# Designing a minibinder for ketosteroid isomerase

The target is bacterial ketosteroid isomerase.

Target sequence: MLDKLAFLRRVYERFNARDIDGVLASVHADVQWANGQDGGYVHGHDGLRRYWTKQWAMIDPHVEPMDFSVTSGGEIVVAIRQTVRDPSGKLLVDKKVGHVFQLEDGLIKRFDIRTTL

Starting binder sequence: SKEREFIEKVIDLIVEVVKEKVEEVKGTKVEVPVNISEGKVNVIIYIKDDKIIINLDGVEIEVYYDPDDLSKLPQILLYAFFDPS

The predicted pose of the binder on its target:
Amino acid sequence: MLDKLAFLRRVYERFNARDIDGVLASVHADVQWANGQDGGYVHGHDGLRRYWTKQWAMIDPHVEPMDFSVTSGGEIVVAIRQTVRDPSGKLLVDKKVGHVFQLEDGLIKRFDIRTTL
Amino acid sequence: SKEREFIEKVIDLIVEVVKEKVEEVKGTKVEVPVNISEGKVNVIIYIKDDKIIINLDGVEIEVYYDPDDLSKLPQILLYAFFDPS
């Protein structure tokens, strides 16, 4: 339990540092990653690399984990404070959102976004 | 997707309301509350000089905009309603 939370904290730290190789090392080759911009899922390492590379050319998101919980099915739910800045550093969005992770063999197999909608 | 299409419709309504109210708030500390309903969703927004506070089912989203140039607001609202991560 606690080692899974520490694992996910490190993933967020690496994402915020733009360490894409470090994030992908924590992610299953067959991952399903929710596409928060277009809906559906991004698949695999190559898909995620393209998705984040395109995203970071346009905006500067920051994701800060606030709280962790685990469902009866073993999913890890993370309460997030997310800010989005433009490339010049101007703040555009500040919100709270939920992330849901499923791990397999110690790697992220599935990522979902939980919203109130 | 149908979810995305619905959110885009809500975004369009928010942009139209902001266009109607921005001159009232611009350069002031005035806050204008507006209730937007679409289908089963009720959104309360508070329009301020450089910020919109969106209350969606108890979740508060802060959106920062340029009151002199609303052309980027639709895209900023997309980032606000979708999770770029």
């Amino acid at each position: 339990m606690l080692d899974k939370l520490a694992f996910l904290r490190r993933v967020y730290e690496r994402f915020n540092a733009r360490d894409i190789d470090g994030v992908l090392a924590s992610v299953h080759a067959d991952v399903q990653w929710a596409n928060g911009q277009d809906g559906g899922y991004v698949h695999g390492h190559d898909g995620l690399r393209r998705y984040w590379t395109k995203q970071w050319a346009m905006i500067d998101p920051h994701v800060e984990p606030m709280d962790f919980s685990v469902t009866s099915g073993g999913e890890i739910v993370v309460a997030i404070r997310q800010t989005v800045r433009d490339p010049s550093g101007k703040l555009l969005v500040d919100k709270k959102v939920g992330h849901v992770f499923q791990l397999e063999d110690g790697l992220i197999k599935r990522f979902d976004i939980r919203t109130t909608l | 997707s149908k979810e995305r299409e619905f959110i885009e419709k809500v975004i369009d309504l928010i942009v139209e309301v902001v266009k109607e109210k921005v001159e009232e708030v611009k350069g002031t500390k005035v806050e204008v509350p507006v209730n937007i309903s679409e289908g089963k969703v009720n959104v309360i927004i508070y329009i301020k000089d450089d910020k919109i506070i969106i209350n969606l089912d108890g979740v508060e989203i802060e959106v920062y905009y340029d009151p002199d140039d609303l052309s980027k607001l639709p895209q900023i609202l997309l980032y606000a309603f979708f999770d770029p991560s």

All structures and binding outcomes here are computed predictions, not laboratory measurements.

## Round 1: R4S, E62W, I76L, A80I

Together, the binder replacements R4S, E62W, I76L and A80I are predicted to destabilize the complex severely. Originally, binder Arg4 forms a salt bridge with target Asp38, Glu62 pairs backbones with target Asp94, and helical Ile76 and Ala80 rest against target Leu92 and Val93. The variant cannot be placed reliably, so the cause is unresolved. The starting design remains the baseline.

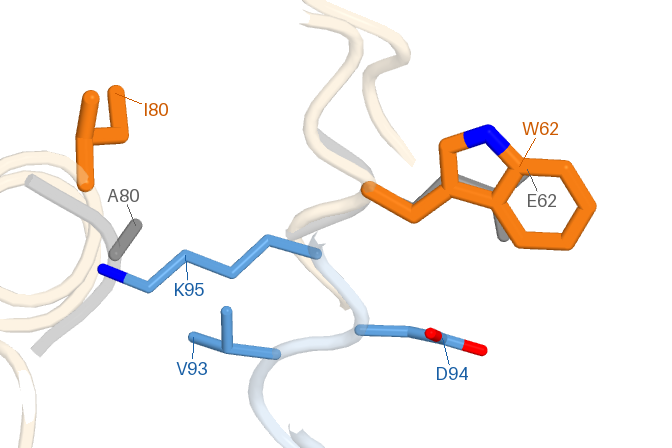
E62W and A80I near target Val93, Asp94 and Lys95, with old side chains gray, new ones orange and target residues blue. In every panel, a dashed line is a polar contact in that particular model; the description keeps to bonds found in a majority of the models.

## Round 2: E16K, V30K, D57E, E62K

The combination of E16K, V30K, D57E and E62K ranks higher and becomes the baseline. On the binder's fourth strand, Lys62 keeps the backbone hydrogen bond to target Asp94 and now packs against it. Removing a like-charge pairing may help, although the lysine approaches target Arg81 and its effect is not isolated. Binder positions 16 and 30 make no lasting target contact, and 57 only grazes target Thr116.

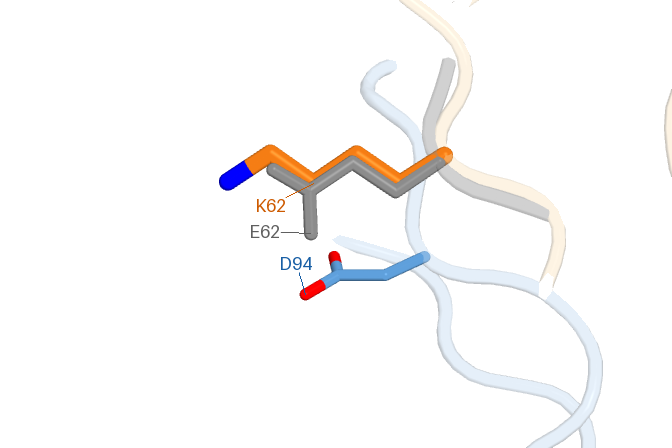
E62K beside target Asp94.

## Round 3: E60Y, Y64R, Y79H, A80E

With E60Y, Y64R, Y79H and A80E, the modelled interaction gets much weaker. In the baseline, binder Tyr64, Tyr79 and Ala80 cover the target's nonpolar Ile59, Leu91, Leu92 and Val93. Charged or more polar side chains plausibly suit that surface poorly, but no dependable structure emerges to check this.

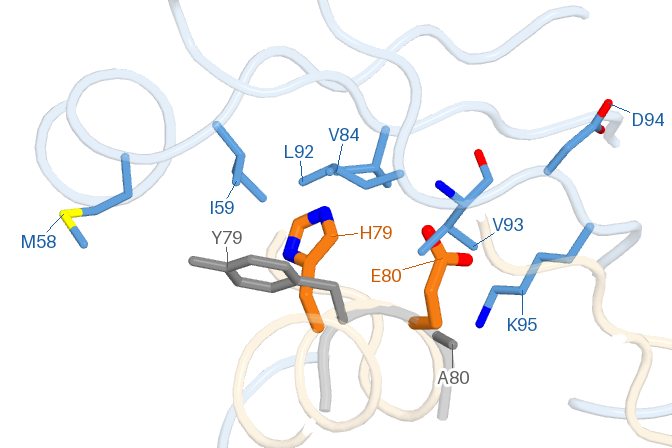
Y79H and A80E, laid onto the baseline pose, near target Ile59, Leu92 and Val93.

## Round 4: Y64V

On its own, Y64V is a predicted loss. Valine on the binder's fourth strand preserves both the contact with target Leu91 and Leu92 and the backbone hydrogen bond to the latter. The larger tyrosine ring probably covers these leucines better.

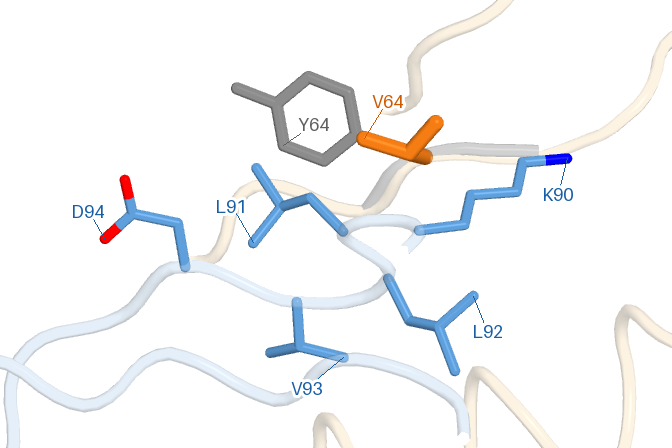
Y64V beside target Leu91 and Leu92.

## Round 5: Y64E, I76P, A80G, F81M

A variant carrying Y64E, I76P, A80G and F81M ranks far lower, with no trustworthy placement. Glutamate puts a charge where binder Tyr64 meets the target's leucines. Proline and glycine both tend to disrupt helices, and may unsettle the one facing target Leu92 and Val93.

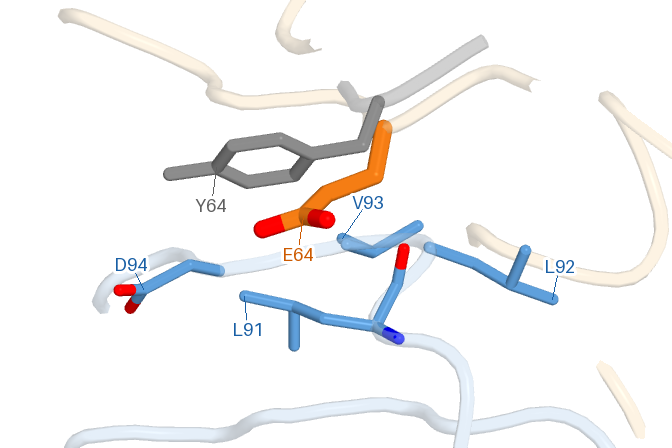
Y64E, superimposed on the baseline pose, near target Leu91 and Leu92.

## Round 6: E60D, Y64S, A80D, F82W

Combining E60D, Y64S, A80D and F82W is predicted to be very damaging, and leaves the binding geometry uncertain. The binder loses its ring against target Leu91 and Leu92 and acquires an acid where alanine meets target Val93. Either could be costly, as could extra bulk near target Gln37.

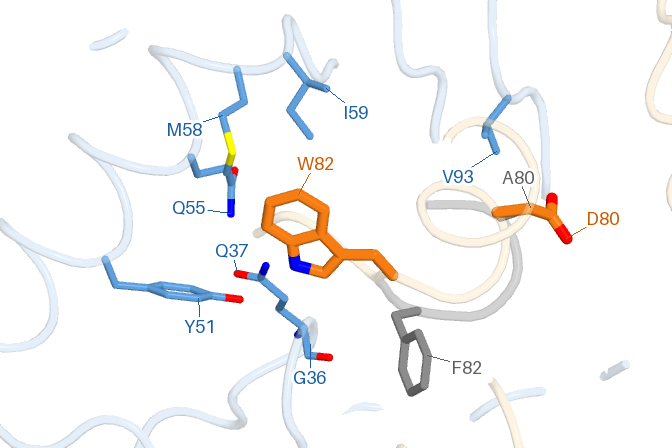
F82W and A80D near target Gly36, Gln37 and Val93.

## Round 7: E8L, V59N

E8L and V59N are predicted to stabilize the complex, and both join the baseline. Binder position 8, in the first helix, has no persistent target contact. On the fourth strand, Asn59 lies against target Thr116 as valine does before it. An amide may suit that polar neighbour, and leucine may favor the helix, but their effects cannot be separated.

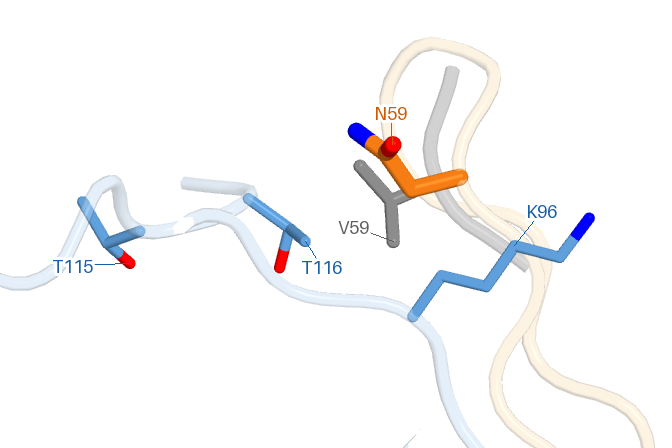
V59N near target Lys96, Thr115 and Thr116.

## Round 8: F6A, Y79Q

The pair F6A and Y79Q is predicted to be tolerated, ranking about level, so the baseline stands. Binder position 6 makes no steady target contact. In the second helix, Gln79 still touches target Ile59, trades target Leu92 for Val84, and hydrogen-bonds to target Gln37 and, through its backbone, Lys95. These bonds may offset the missing ring.

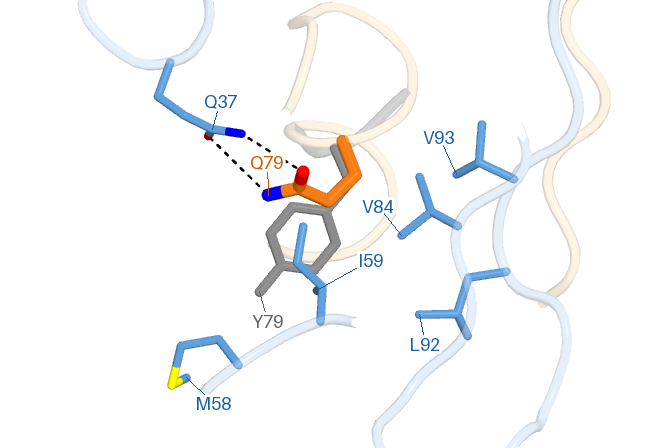
Y79Q among target Gln37, Ile59, Val84 and Leu92.

## Round 9: D50A

D50A brings a predicted gain and is carried forward. Neither side chain at this site on the binder's third strand steadily contacts the target. Elsewhere, binder Glu57 settles against target Thr116, while binder Tyr79 exchanges target Leu92 for Gln37 and Lys95. The benefit seems indirect, and the contacts do not establish its cause.

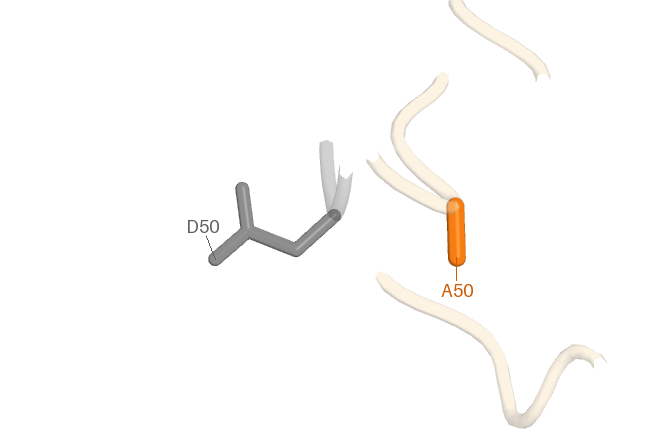
D50A, with no target residue near enough to draw.

## Round 10: L78H, F81Q

L78H with F81Q produces a large predicted loss. Before and after, these second-helix positions only brush the target, around Gln37 and Lys95, yet binder Glu57, Phe82 and Pro84 lose contacts. The original hydrophobic residues may support the binder's own fold.

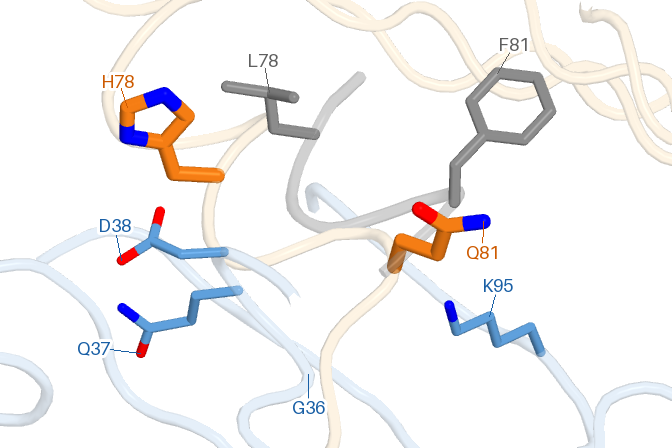
F81Q and L78H near target Gly36, Gln37 and Lys95.

## Round 11: F82L

After F82L, the modelled interaction gets weaker. This residue in the binder's tail now leans on target Gln37, and its backbone hydrogen bond moves from there to target Lys95. Binder Tyr79 and Pro84 lose their packing against target Gln37, as does Arg4 against target Asp38, suggesting that phenylalanine helps organize its neighbours.

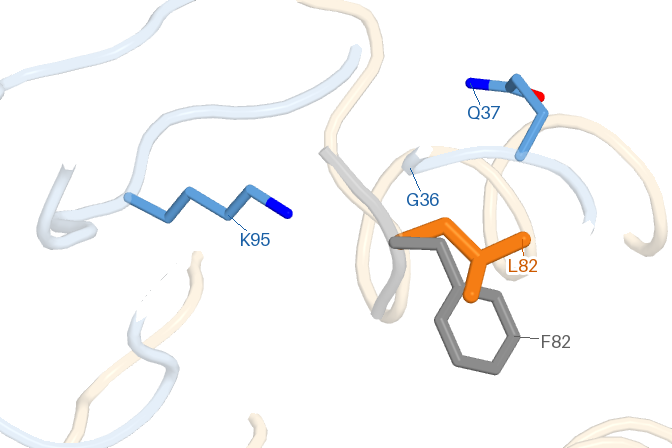
F82L beside target Gly36, Gln37 and Lys95.

## Round 12: I76A, F81L

Introducing I76A and F81L is predicted to be damaging. In the binder's second helix, alanine scarcely reaches target Leu92, which isoleucine packs against, while position 81 stays marginal to target Lys95. Both replacements remove hydrophobic bulk, so the cost could lie at the interface or within the binder.

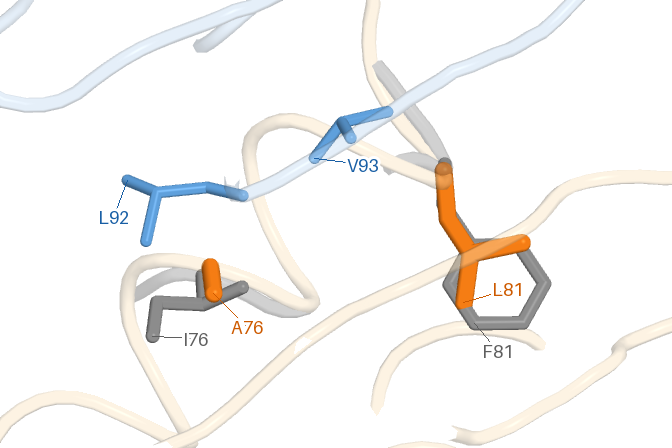
I76A and F81L with target Leu92 and Val93.

## Round 13: A80Y, F82I

A80Y plus F82I is predicted to destabilize the complex greatly, and no convincing arrangement results. Binder Ala80 sits against target Val93 with its backbone bonded to target Lys95, so a tyrosine may not fit. Changing binder Phe82 beside target Gln37 could also contribute.

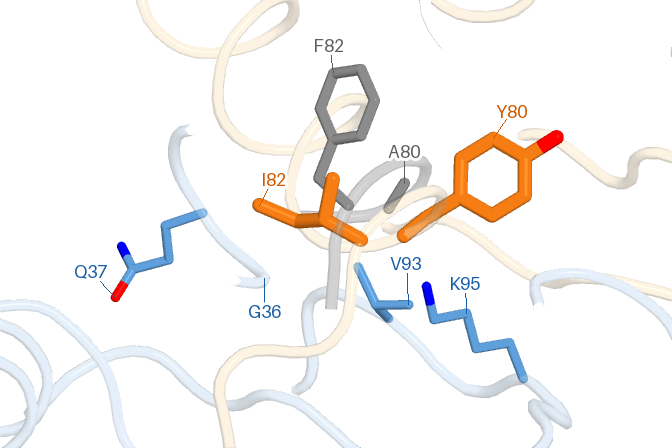
F82I and A80Y near target Gln37, Val93 and Lys95.

## Round 14: E60D, I76A

With E60D and I76A, the design ranks about the same, and neither is kept. Binder strand position 60 remains peripheral. Ala76 again loosens contact with target Leu92, while binder Lys72 gains a salt bridge to target Asp86. This hints that F81L is the costlier replacement in round 12, although compensation here is possible.

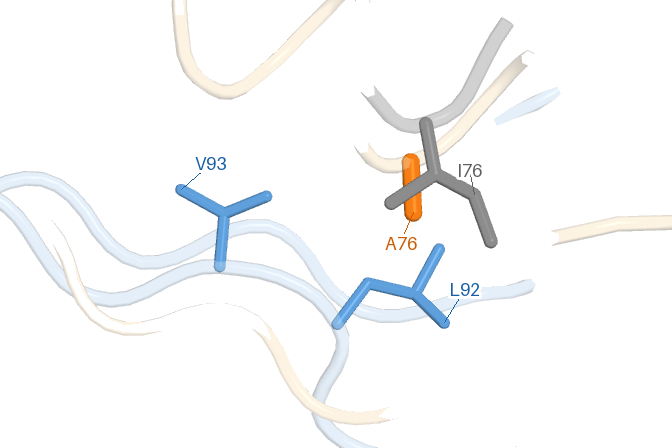
I76A beside target Leu92 and Val93.

## Round 15: Y64A, I76L, A80D, S85I

A large predicted loss follows Y64A, I76L, A80D and S85I, with the binder's position unresolved. In the baseline, terminal Ser85 hydrogen-bonds to target Gln82 and, through its backbone, to target Trp33 and Trp52. Isoleucine lacks the hydroxyl, but the changes facing target Leu91 to Val93 are also plausible causes.

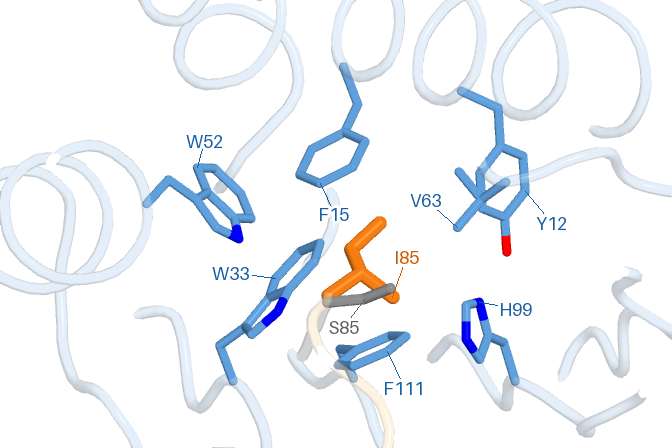
S85I among target Trp33, Trp52 and His99.

## Round 16: R4N

The single replacement R4N ranks lower. From the binder's first helix, arginine hydrogen-bonds to the backbone of target Gln37 and lies against target Asp38. Asparagine sustains neither contact, probably because it is shorter and uncharged.

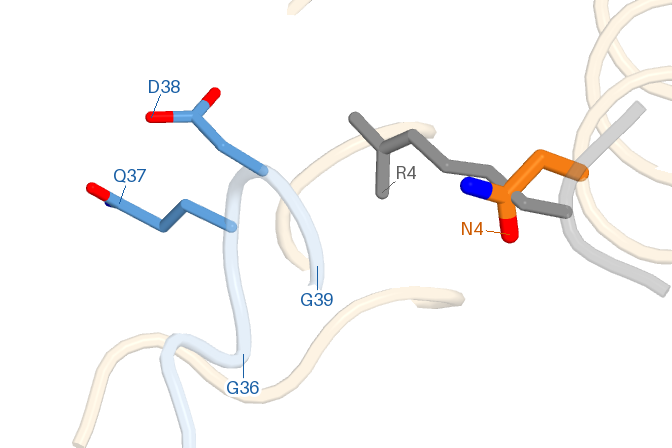
R4N near target Gln37 and Asp38.

## Round 17: F82R

F82R is predicted to destabilize the complex. The new tail arginine contacts target Gly36 and hydrogen-bonds to target Gln37 and Lys95, but binder Arg4 loses its hold on target Gln37 and Asp38. As with F82L, disturbing the neighbours may outweigh the added contacts.

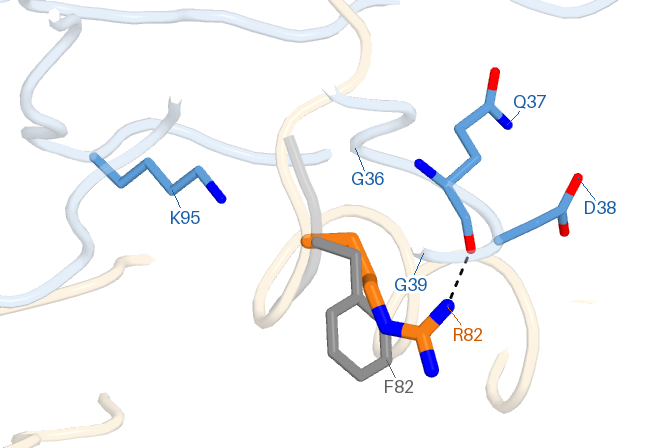
F82R near target Gly36, Gln37, Asp38 and Lys95.

## Round 18: V63F

The modelled interaction gets far weaker with V63F. On the binder's fourth strand, valine only skims target Leu92, whereas phenylalanine presses on target Val93. Binder Tyr79 and Pro84 lose their packing with target Gln37, so the ring may wedge the surrounding interface out of position.

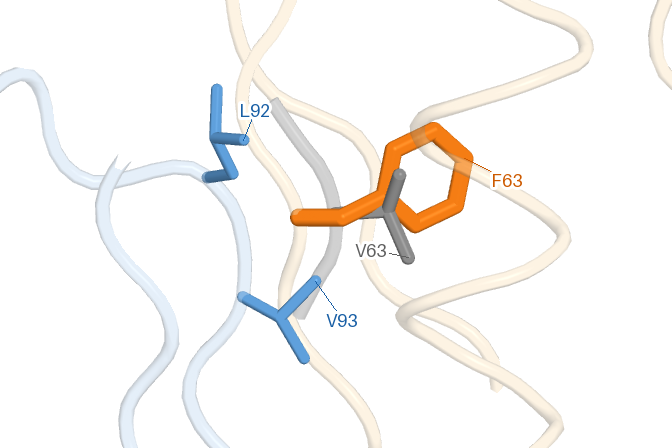
V63F beside target Leu92 and Val93.

## Round 19: I61L, K62E, L78V, F82Y

Together, I61L, K62E, L78V and F82Y rank lower. Binder Glu62 restores the like-charge pairing with target Asp94, a plausible but unisolated penalty. Binder positions 61 and 78 keep similar contacts, while Tyr82 shifts its backbone hydrogen bond from target Gln37 to Lys95.

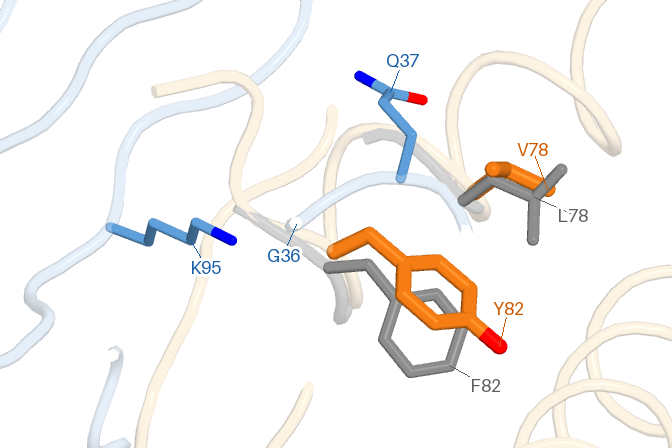
F82Y and L78V near target Gly36, Gln37 and Lys95.

## What this target wants from a binder

The best design is the baseline from round 9, carrying E8L, E16K, V30K, D50A, D57E, V59N and E62K. It ranks far higher than the start, and its interface is confidently predicted.

Final binder sequence: SKEREFILKVIDLIVKVVKEKVEEVKGTKKEVPVNISEGKVNVIIYIKDAKIIINLEGNEIKVYYDPDDLSKLPQILLYAFFDPS

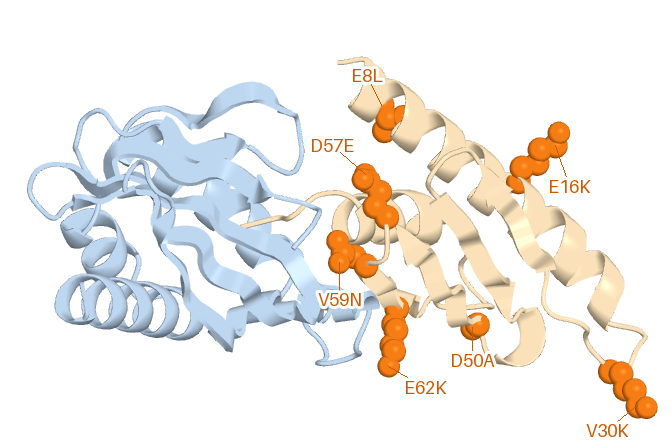
The final complex, with the target pale blue, the binder pale orange and side chains that differ from the start as orange spheres.

The predictions favor a binder strand that pairs backbones with target Leu92 and Asp94. Along it, they favor aromatic Tyr64 over the target's leucines, compact Val63, and probably lysine rather than glutamate at 62. Binder Ile61 rests on target Lys95, and polar Asn59 hydrogen-bonds to the backbone of target Thr115.

In the binder's second helix, small Ala80 against target Val93 looks safest: every variant replacing it loses a reliable placement, although none changes it alone. Hydrophobic Leu78 and Phe81 are favored as a pair, while positions 76 and 79 appear more forgiving.

Around target Gln37 and Asp38, the predictions prefer the binder's long, positive Arg4 together with Phe82. The rest of the tail supplies Pro84 against target Ile59, Asp83 bonded to target Gln82 and His99, and the hydrogen bonds of Ser85, though none is tested individually.

The predictions argue against charges facing target Leu91 to Val93, helix breakers in the second helix, bulk at binder position 63, and replacements that add local contacts while displacing their neighbours.